Side-chain changes in a minibinder against a grass AMP-dependent synthetase/ligase domain-containing protein

The starting design is a 68-residue minibinder of three helices, set against a largely helical site on an AMP-dependent synthetase/ligase domain-containing protein from the grass family, Poaceae. All structures and binding outcomes here are predictions from modeled interfaces, not measurements.

Target sequence: MTSVGFNFPSSDGVARLNSFLRRQRAVVAVLAAGDRTAERPTKLVLSDASKSVSLIVAAICYAWMLPSKGDGQAAVLVVNMRRSRMAWCRQAAWLLYHVGVDASALLFTDEVDMDGLIMDQRVSLLVVGQDVLKSKAEVIMCTY

Starting design: SSEREALKVFFLFLLRMASEKSGSEDAKEAEKERLRKAVKKVVEVVDDEEEKKDYREALDEALEEVDQ

A model of the two together, with the target as the first chain:
Amino acid sequence: MTSVGFNFPSSDGVARLNSFLRRQRAVVAVLAAGDRTAERPTKLVLSDASKSVSLIVAAICYAWMLPSKGDGQAAVLVVNMRRSRMAWCRQAAWLLYHVGVDASALLFTDEVDMDGLIMDQRVSLLVVGQDVLKSKAEVIMCTY
Amino acid sequence: SSEREALKVFFLFLLRMASEKSGSEDAKEAEKERLRKAVKKVVEVVDDEEEKKDYREALDEALEEVDQ
């Protein structure tokens, strides 16, 4: 998969999502270096191992929404596969490409030391699977 | 299905963020057209007719709801 930021002019909505995604590497670096005394750990939102398009986009929505809602919990999205495998998930890759998501800004499981961050209590994990999709879809719709 | 609902939420989220910050009808219409083109391209590579239906219906429902 070629790494392109935008092939089409982006809307304000996708541009805002891409700004969030592009900041994620810095957020992870700060967590890895940093302060164990934070009042609330960052939510690490991980897509389901099944790699279905719906669960990936649900995870994106959830991670993006958390900092803007409630008490502003910080969030990082990790796609539950190696970066190289994304090309084999053609529907997800194609959808994200054509809506204008900057795939180079996504984080994948081979790029984040999730076990270390969890063990050091720097993050709390949320896996977005079918059970979360069913219960959280109603919440997302209600808040937007 | 839960798959269609997740796609709808994703599209609706993008549409609402496009209109909310700029406040421009031009920005909202540009995002609608971008999503229409995206779904057209995605369904071209989808083999399963039920999956094509999920993409189309999710977008149609999101387009309807963003104006409510």

The binder's first helix lays A6, V9, F10, F13, L14 and M17 along a mostly nonpolar target surface that includes V14, V57, C61, W64, L133 and M141. Its second helix rests on target W94, L95, H98 and V99, and its third hydrogen-bonds to target Q91 through E51 and Y55. Each step changes the running best, initially this design, and is compared with it.

Problem 1. Is the K21Y variant predicted to lose or gain affinity relative to the running best?

Solution. It is predicted to lose affinity. Binder K21, in the first helix, has no steady contact with the target, yet with tyrosine there the binder finds no reliable placement. The contacts do not explain the loss.

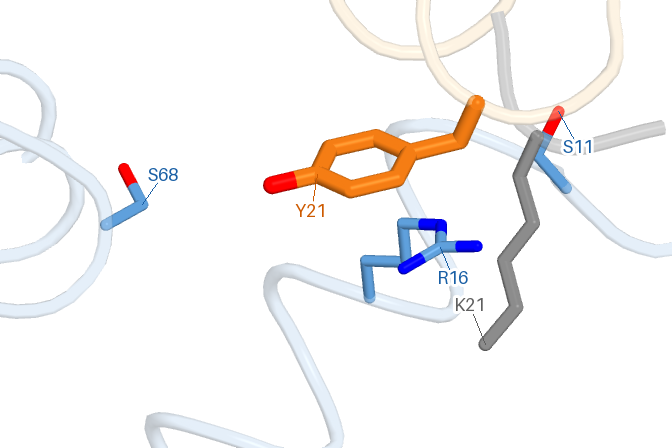
K21Y near target S11, R16 and S68, with the old side chain gray, the new one orange and target residues blue. In every panel, a dashed line is a polar contact in that particular model; the text goes by what most predictions agree on, which may be fewer bonds.

Problem 2. Is K8N/R34I/V45A likely to strengthen binding?

Solution. No, it probably weakens it greatly. Binder K8 only grazes target M141, but in the second helix R34 hydrogen-bonds to the backbone of target P9 and V99, and V45 leans on target W94. Isoleucine cannot supply arginine's side-chain bonds, and alanine covers less of a ring than valine. Either could help explain why no clear binding mode emerges.

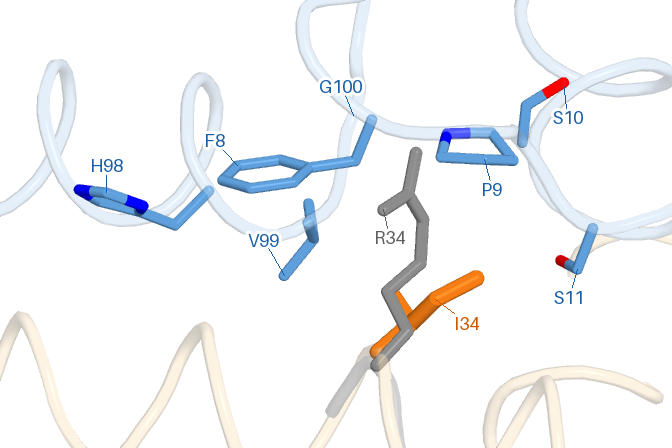
R34I laid onto the earlier design's pose, near target P9, H98 and V99.

Problem 3. Briefly: what is E51Y predicted to do to binding?

Solution. Impair it severely. Binder E51 hydrogen-bonds to target Q91, and the variant has no dependable docked position. A carboxylate is a good acceptor for glutamine's amide, and the bulkier tyrosine probably cannot reproduce that geometry.

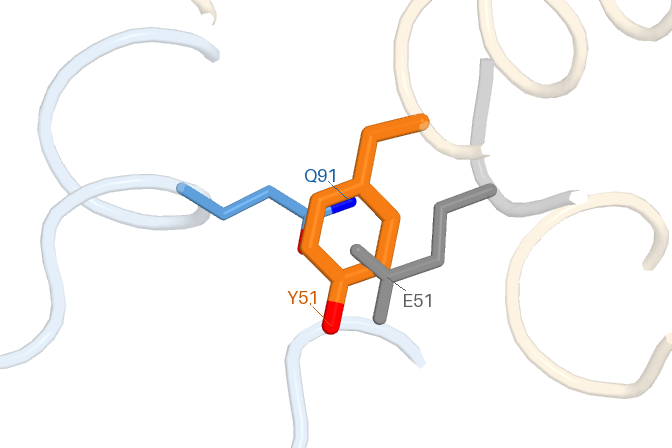
E51Y beside target Q91.

Problem 4. Is V9I/F11P/K21T expected to impair binding?

Solution. Yes, heavily. Binder V9 sits against target I140 and M141, F11 covers target L95, and K21 has no steady partner. The variant's placement is uncertain. Proline is a natural suspect, since it removes an aromatic ring and tends to disrupt a helix, but its effect is not isolated.

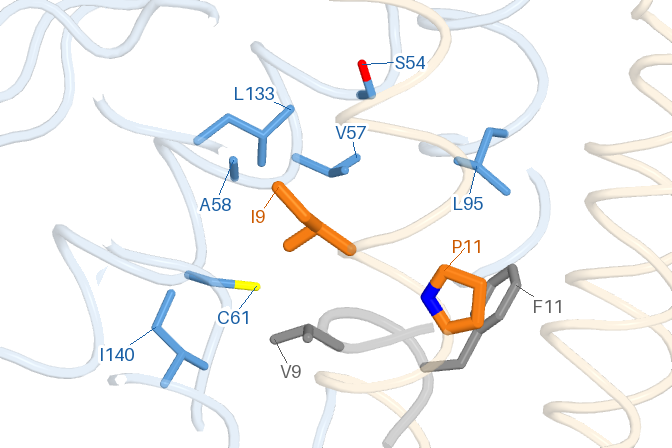
V9I and F11P laid onto the earlier design's pose, near target C61, L95 and I140.

Problem 5. Should the F10Y variant lose or gain affinity?

Solution. It is predicted to lose a great deal. Binder F10 nestles among target V57, C61, L95 and V99, whereas the tyrosine variant fails to settle convincingly. The only addition is a hydroxyl, which suggests that this nonpolar pocket lacks either room or a hydrogen-bonding partner for it.

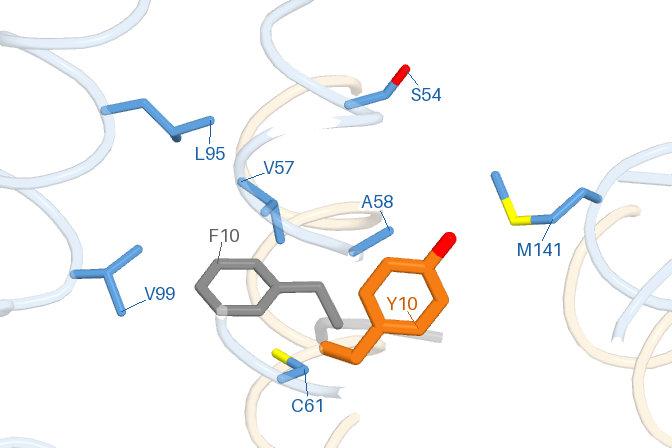
F10Y among target V57, C61, L95 and V99.

Problem 6. Is L14I/K21L/A38S likely to strengthen binding?

Solution. No, it probably weakens it sharply. Binder L14 touches target V14, A38 lies against target H98 and V99, and K21 has no regular contact. The variant cannot be placed with confidence. Isoleucine branches closer to the backbone than leucine, and serine brings polarity to a close contact, so more than one cause is plausible.

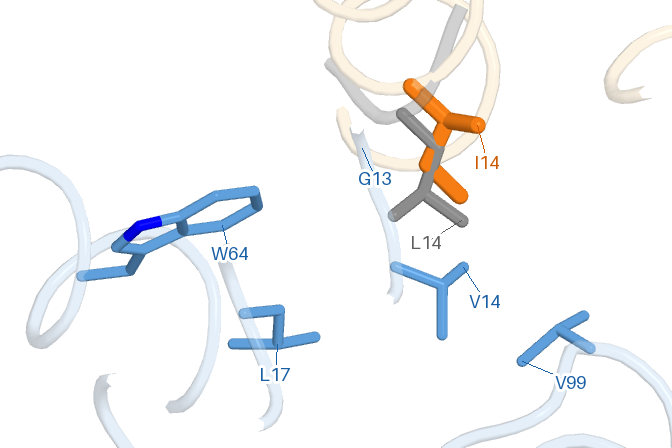
L14I laid onto the earlier design's pose, near target V14, W64 and V99.

Problem 7. Briefly: L14I/K41L/E51D and predicted binding?

Solution. Much impaired. Besides altering binder L14's contact with target V14, this replaces K41, which rests on target H98 and has a backbone hydrogen bond with target W94. It also shortens E51, so the acid may no longer reach target Q91. No trustworthy complex results, and the three effects cannot be separated.

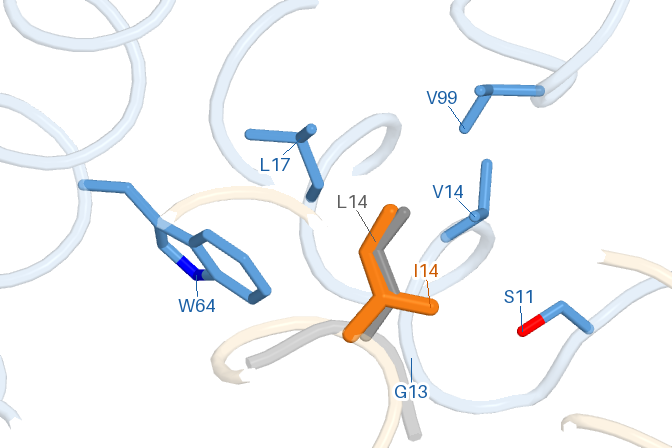
L14I near target G13, V14, W64 and V99.

Problem 8. Is M17L expected to impair binding?

Solution. No, it improves predicted binding. Binder M17, in the first helix, lies against target W64. Leucine keeps that contact, adds one with target G13 and forms a backbone hydrogen bond with target R16, while binder L14 gains target V99. The more compact, less flexible side chain may seat this part of the helix better. M17L is carried forward into the running best.

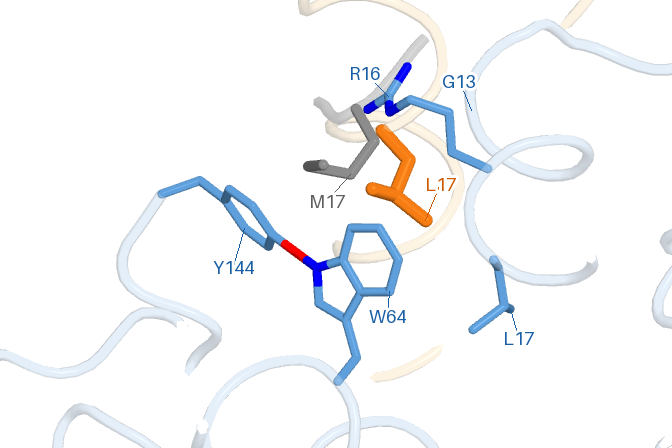
M17L near target G13, R16 and W64.

Problem 9. Does the model have A6L/F10I/E51K losing or gaining affinity?

Solution. Losing, by a wide margin. Binder A6 fits against target S54 and L133, where leucine may be crowded. F10I takes the ring out of the pocket around target V57 and C61, and E51K reverses the charge facing target Q91. Any of these might account for the lack of a reliable placement.

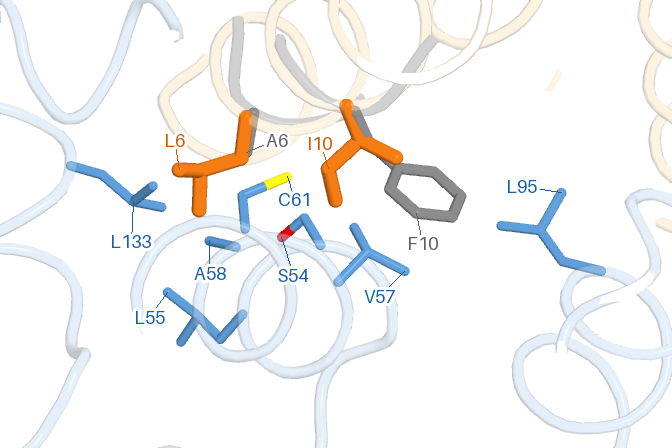
F10I and A6L laid onto the earlier design's pose, near target S54, V57, C61 and L133.

Problem 10. Is F10L/F13L/R34L likely to strengthen binding?

Solution. No, it probably weakens it greatly. The binder docks differently. At its position 10, leucine keeps target V57 and adds I60 but gives up C61, L95 and V99. Binder position 13 moves from target C61, W64 and Y144 to L95, L96 and V99. Binder position 34 trades its hydrogen bond to the backbone of target V99 for contact with target S54. With the whole arrangement shifted, no single change can be blamed.

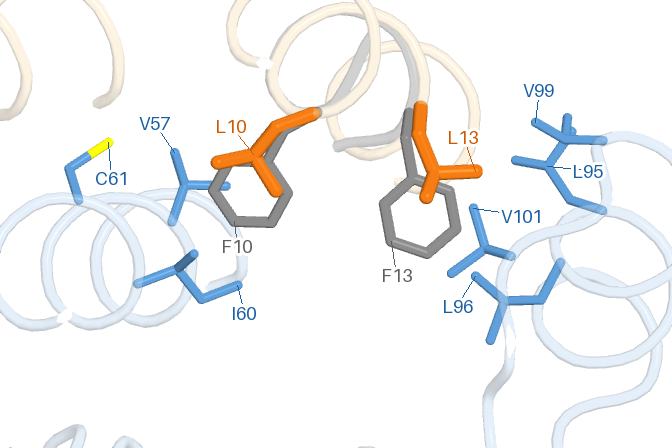
F13L and F10L with the old binder laid onto the new pose, near target V57, I60, L95 and V99.

Problem 11. Briefly: what is the expected effect of E5Q/L14V/E33L on binding?

Solution. A large loss. Binder E5 and E33 have no steady target partners, while L14 reaches target V99. The variant has no clear binding mode. Valine may be too short at position 14, although removing two charges could also affect the binder itself.

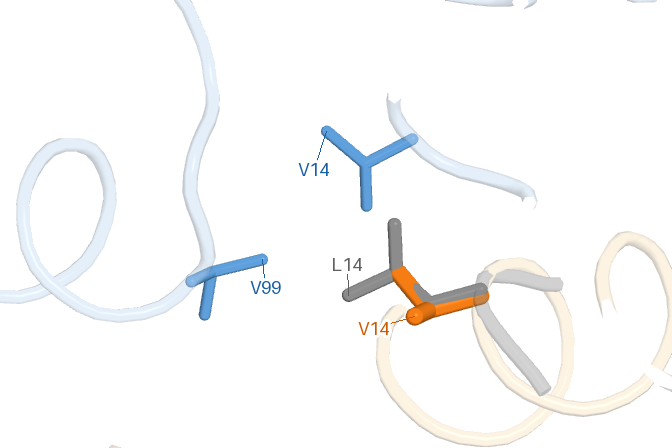
The binder's L14V change beside target V14 and V99.

Problem 12. Is A6Y/L17H/V42L predicted to impair binding?

Solution. Yes, severely. Tyrosine puts a large ring where binder A6 meets target S54 and L133. Histidine makes the contact of binder L17 with target G13 and W64 more polar, and leucine enlarges binder V42 against target W94 and L95. Crowding or misplaced polarity could explain why the docking is uncertain.

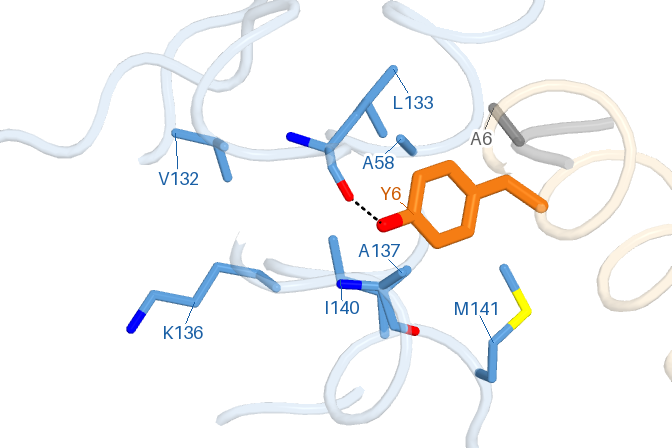
A6Y near target A58, L133, A137 and M141.

Problem 13. Is the F13L/E31M/V46A variant predicted to lose or gain affinity?

Solution. It is predicted to gain a great deal. Leucine at binder position 13 keeps target C61 and W64 but lets go of Y144. Binder E31, which by now only brushes target S10 and S11, becomes a methionine lying against target G13. In the loop after the second helix, V46A leaves only a faint contact with target Q91.

Elsewhere, binder S2, L7 and V9 gain target L133, S54 and C61 respectively. Binder F10 loses target L95, binder L17 loses target G13, and binder K41 loses its backbone bond with target W94. A smaller residue at 13 may let the first helix settle, and methionine may suit the exposed backbone of a glycine, but the credit belongs to the set. F13L also appeared in step 10, so its companions evidently matter. All three changes are carried forward.

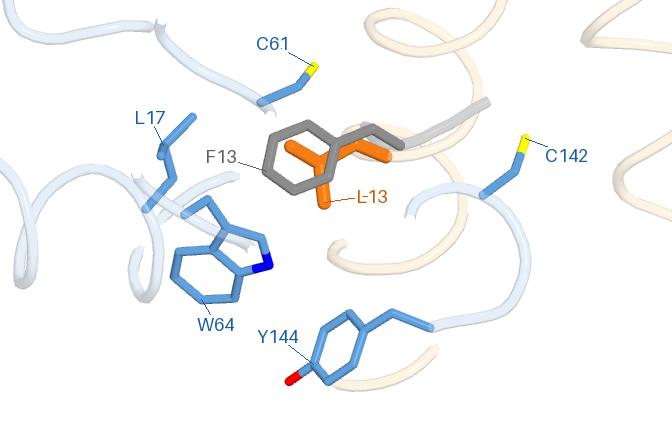
F13L near target C61, W64 and Y144.

Problem 14. Is L14I/R16Y/L17Y likely to strengthen binding?

Solution. No, it probably weakens it sharply. Binder position 14 keeps target V14 and adds G13 and W64, but loses V99. Binder R16's faint contact with target T143 and Y144 disappears, while binder Y17 touches target R16 as well as W64. The salt bridge from binder E20 to target R16 is lost, as are the contacts of binder M31 with target G13 and binder R34 with target V99. The new contacts apparently come at the cost of better ones.

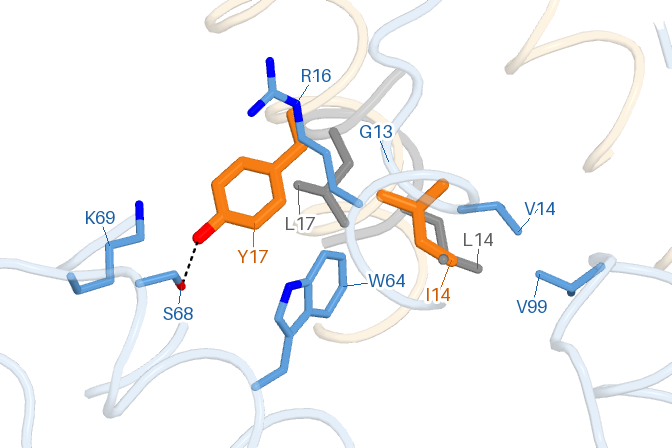
L17Y and L14I near target V14, R16, W64 and V99.

Problem 15. Briefly: K41L and predicted binding?

Solution. Essentially no effect. Leucine lies against target W94 and H98 just as binder K41 does, suggesting that lysine's hydrocarbon stem matters more here than its charge. Binder F11, L14 and M31 lose contact with target L95, V14 and G13 respectively, at little apparent cost. The running best keeps K41.

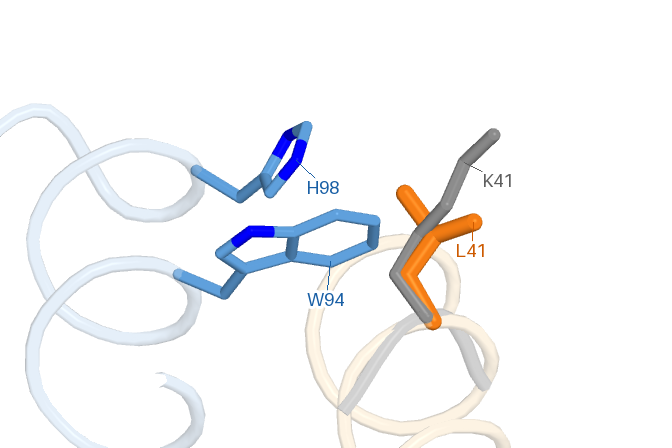
K41L beside target W94 and H98.

Problem 16. Is A18N expected to impair binding?

Solution. No, predicted binding stays about the same. Binder A18, in the first helix, only skims target G13. Asparagine hydrogen-bonds to that residue's backbone and touches target D12, but binder L7 loses target S54 and binder L14 loses target V14. The gains and losses may cancel, and the change is not kept.

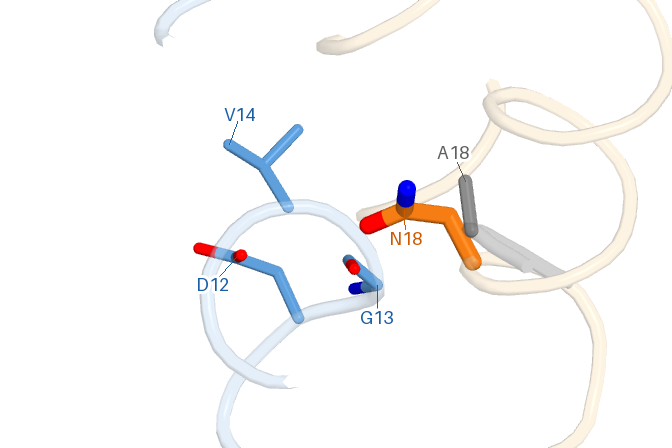
A18N beside target D12, G13 and V14.

Problem 17. Should the A6M/R34Y/Y55D variant lose or gain affinity?

Solution. It is predicted to lose heavily. Methionine enlarges binder A6 against target S54 and L133. Tyrosine replaces binder R34, which now bonds to the backbone of target H98 and rests on V99. Aspartate is much shorter than binder Y55, which both touches and hydrogen-bonds to target Q91. The variant has no dependable placement, and any of the three could contribute.

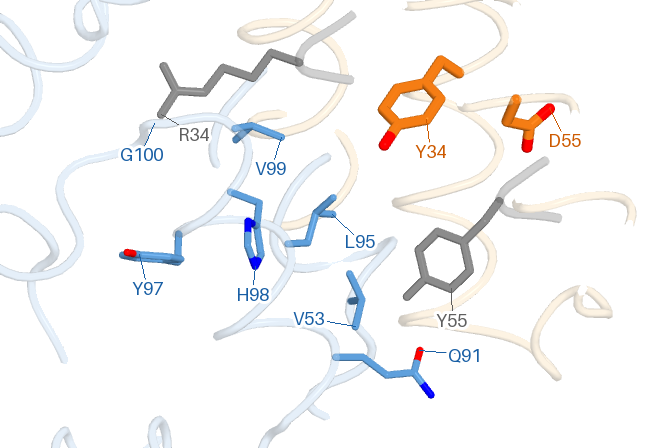
R34Y and Y55D laid onto the earlier design's pose, near target Q91, H98 and V99.

Problem 18. Is A38L likely to strengthen binding?

Solution. No, it probably weakens it greatly. Binder A38 rests on target H98, and leucine adds target L95, while binder V9 and F10 gain target A137 and L95 respectively. However, binder S2 loses target L133, E3 its hydrogen bond to target Q130, and L7 its contact with target S54. The larger side chain may act as a wedge, pulling the start of the first helix out of place.

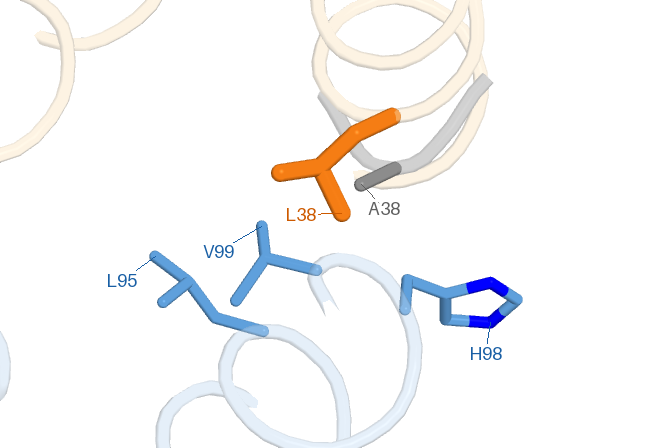
A38L near target L95, H98 and V99.

The best design overall comes from step 13 and carries F13L/M17L/E31M/V46A. Its predicted binding is far better than that of the start, and its interface is modeled with confidence.

Final design: SSEREALKVFFLLLLRLASEKSGSEDAKEAMKERLRKAVKKVVEVADDEEEKKDYREALDEALEEVDQ

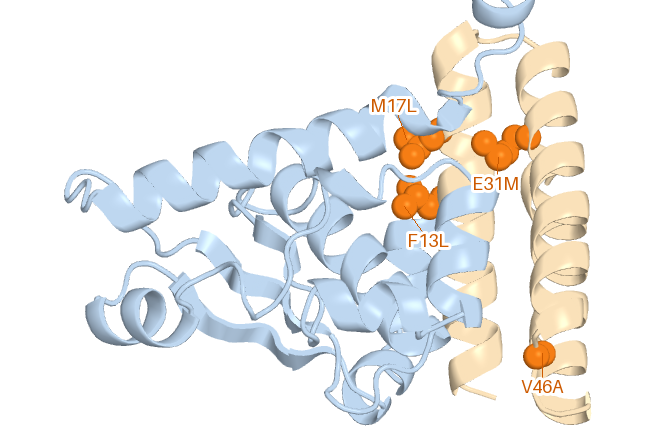
The whole final complex, with the target pale blue, the binder pale orange and the side chains that differ from the start as orange spheres.

The predictions favor a nonpolar first-helix face with closely matched side chains. Binder position 10 suits phenylalanine, against target V57, C61, L96 and V99, and even an added hydroxyl is costly. Leucine is favored at 17 against target W64 and works at 13 alongside M31 and A46. Leucine also looks safest at 14, against target V14 and V99, and alanine at 6, against target S54 and L133, though replacements at both are only seen in combination. On the second helix, position 38 favors a small residue against target H98, while 41 accepts lysine or leucine.

Around this core, the modeled interface uses binder S2 and E3 to bond with target Q130, E20 with target R16, R34 with the backbone of target H98, and E51 and Y55 with target Q91. The predictions favor preserving these polar partners, with the most direct evidence for E51. They argue against tyrosine at binder positions 10, 21 and 51, against leucine at 38, and against adding bulk just to make new contacts.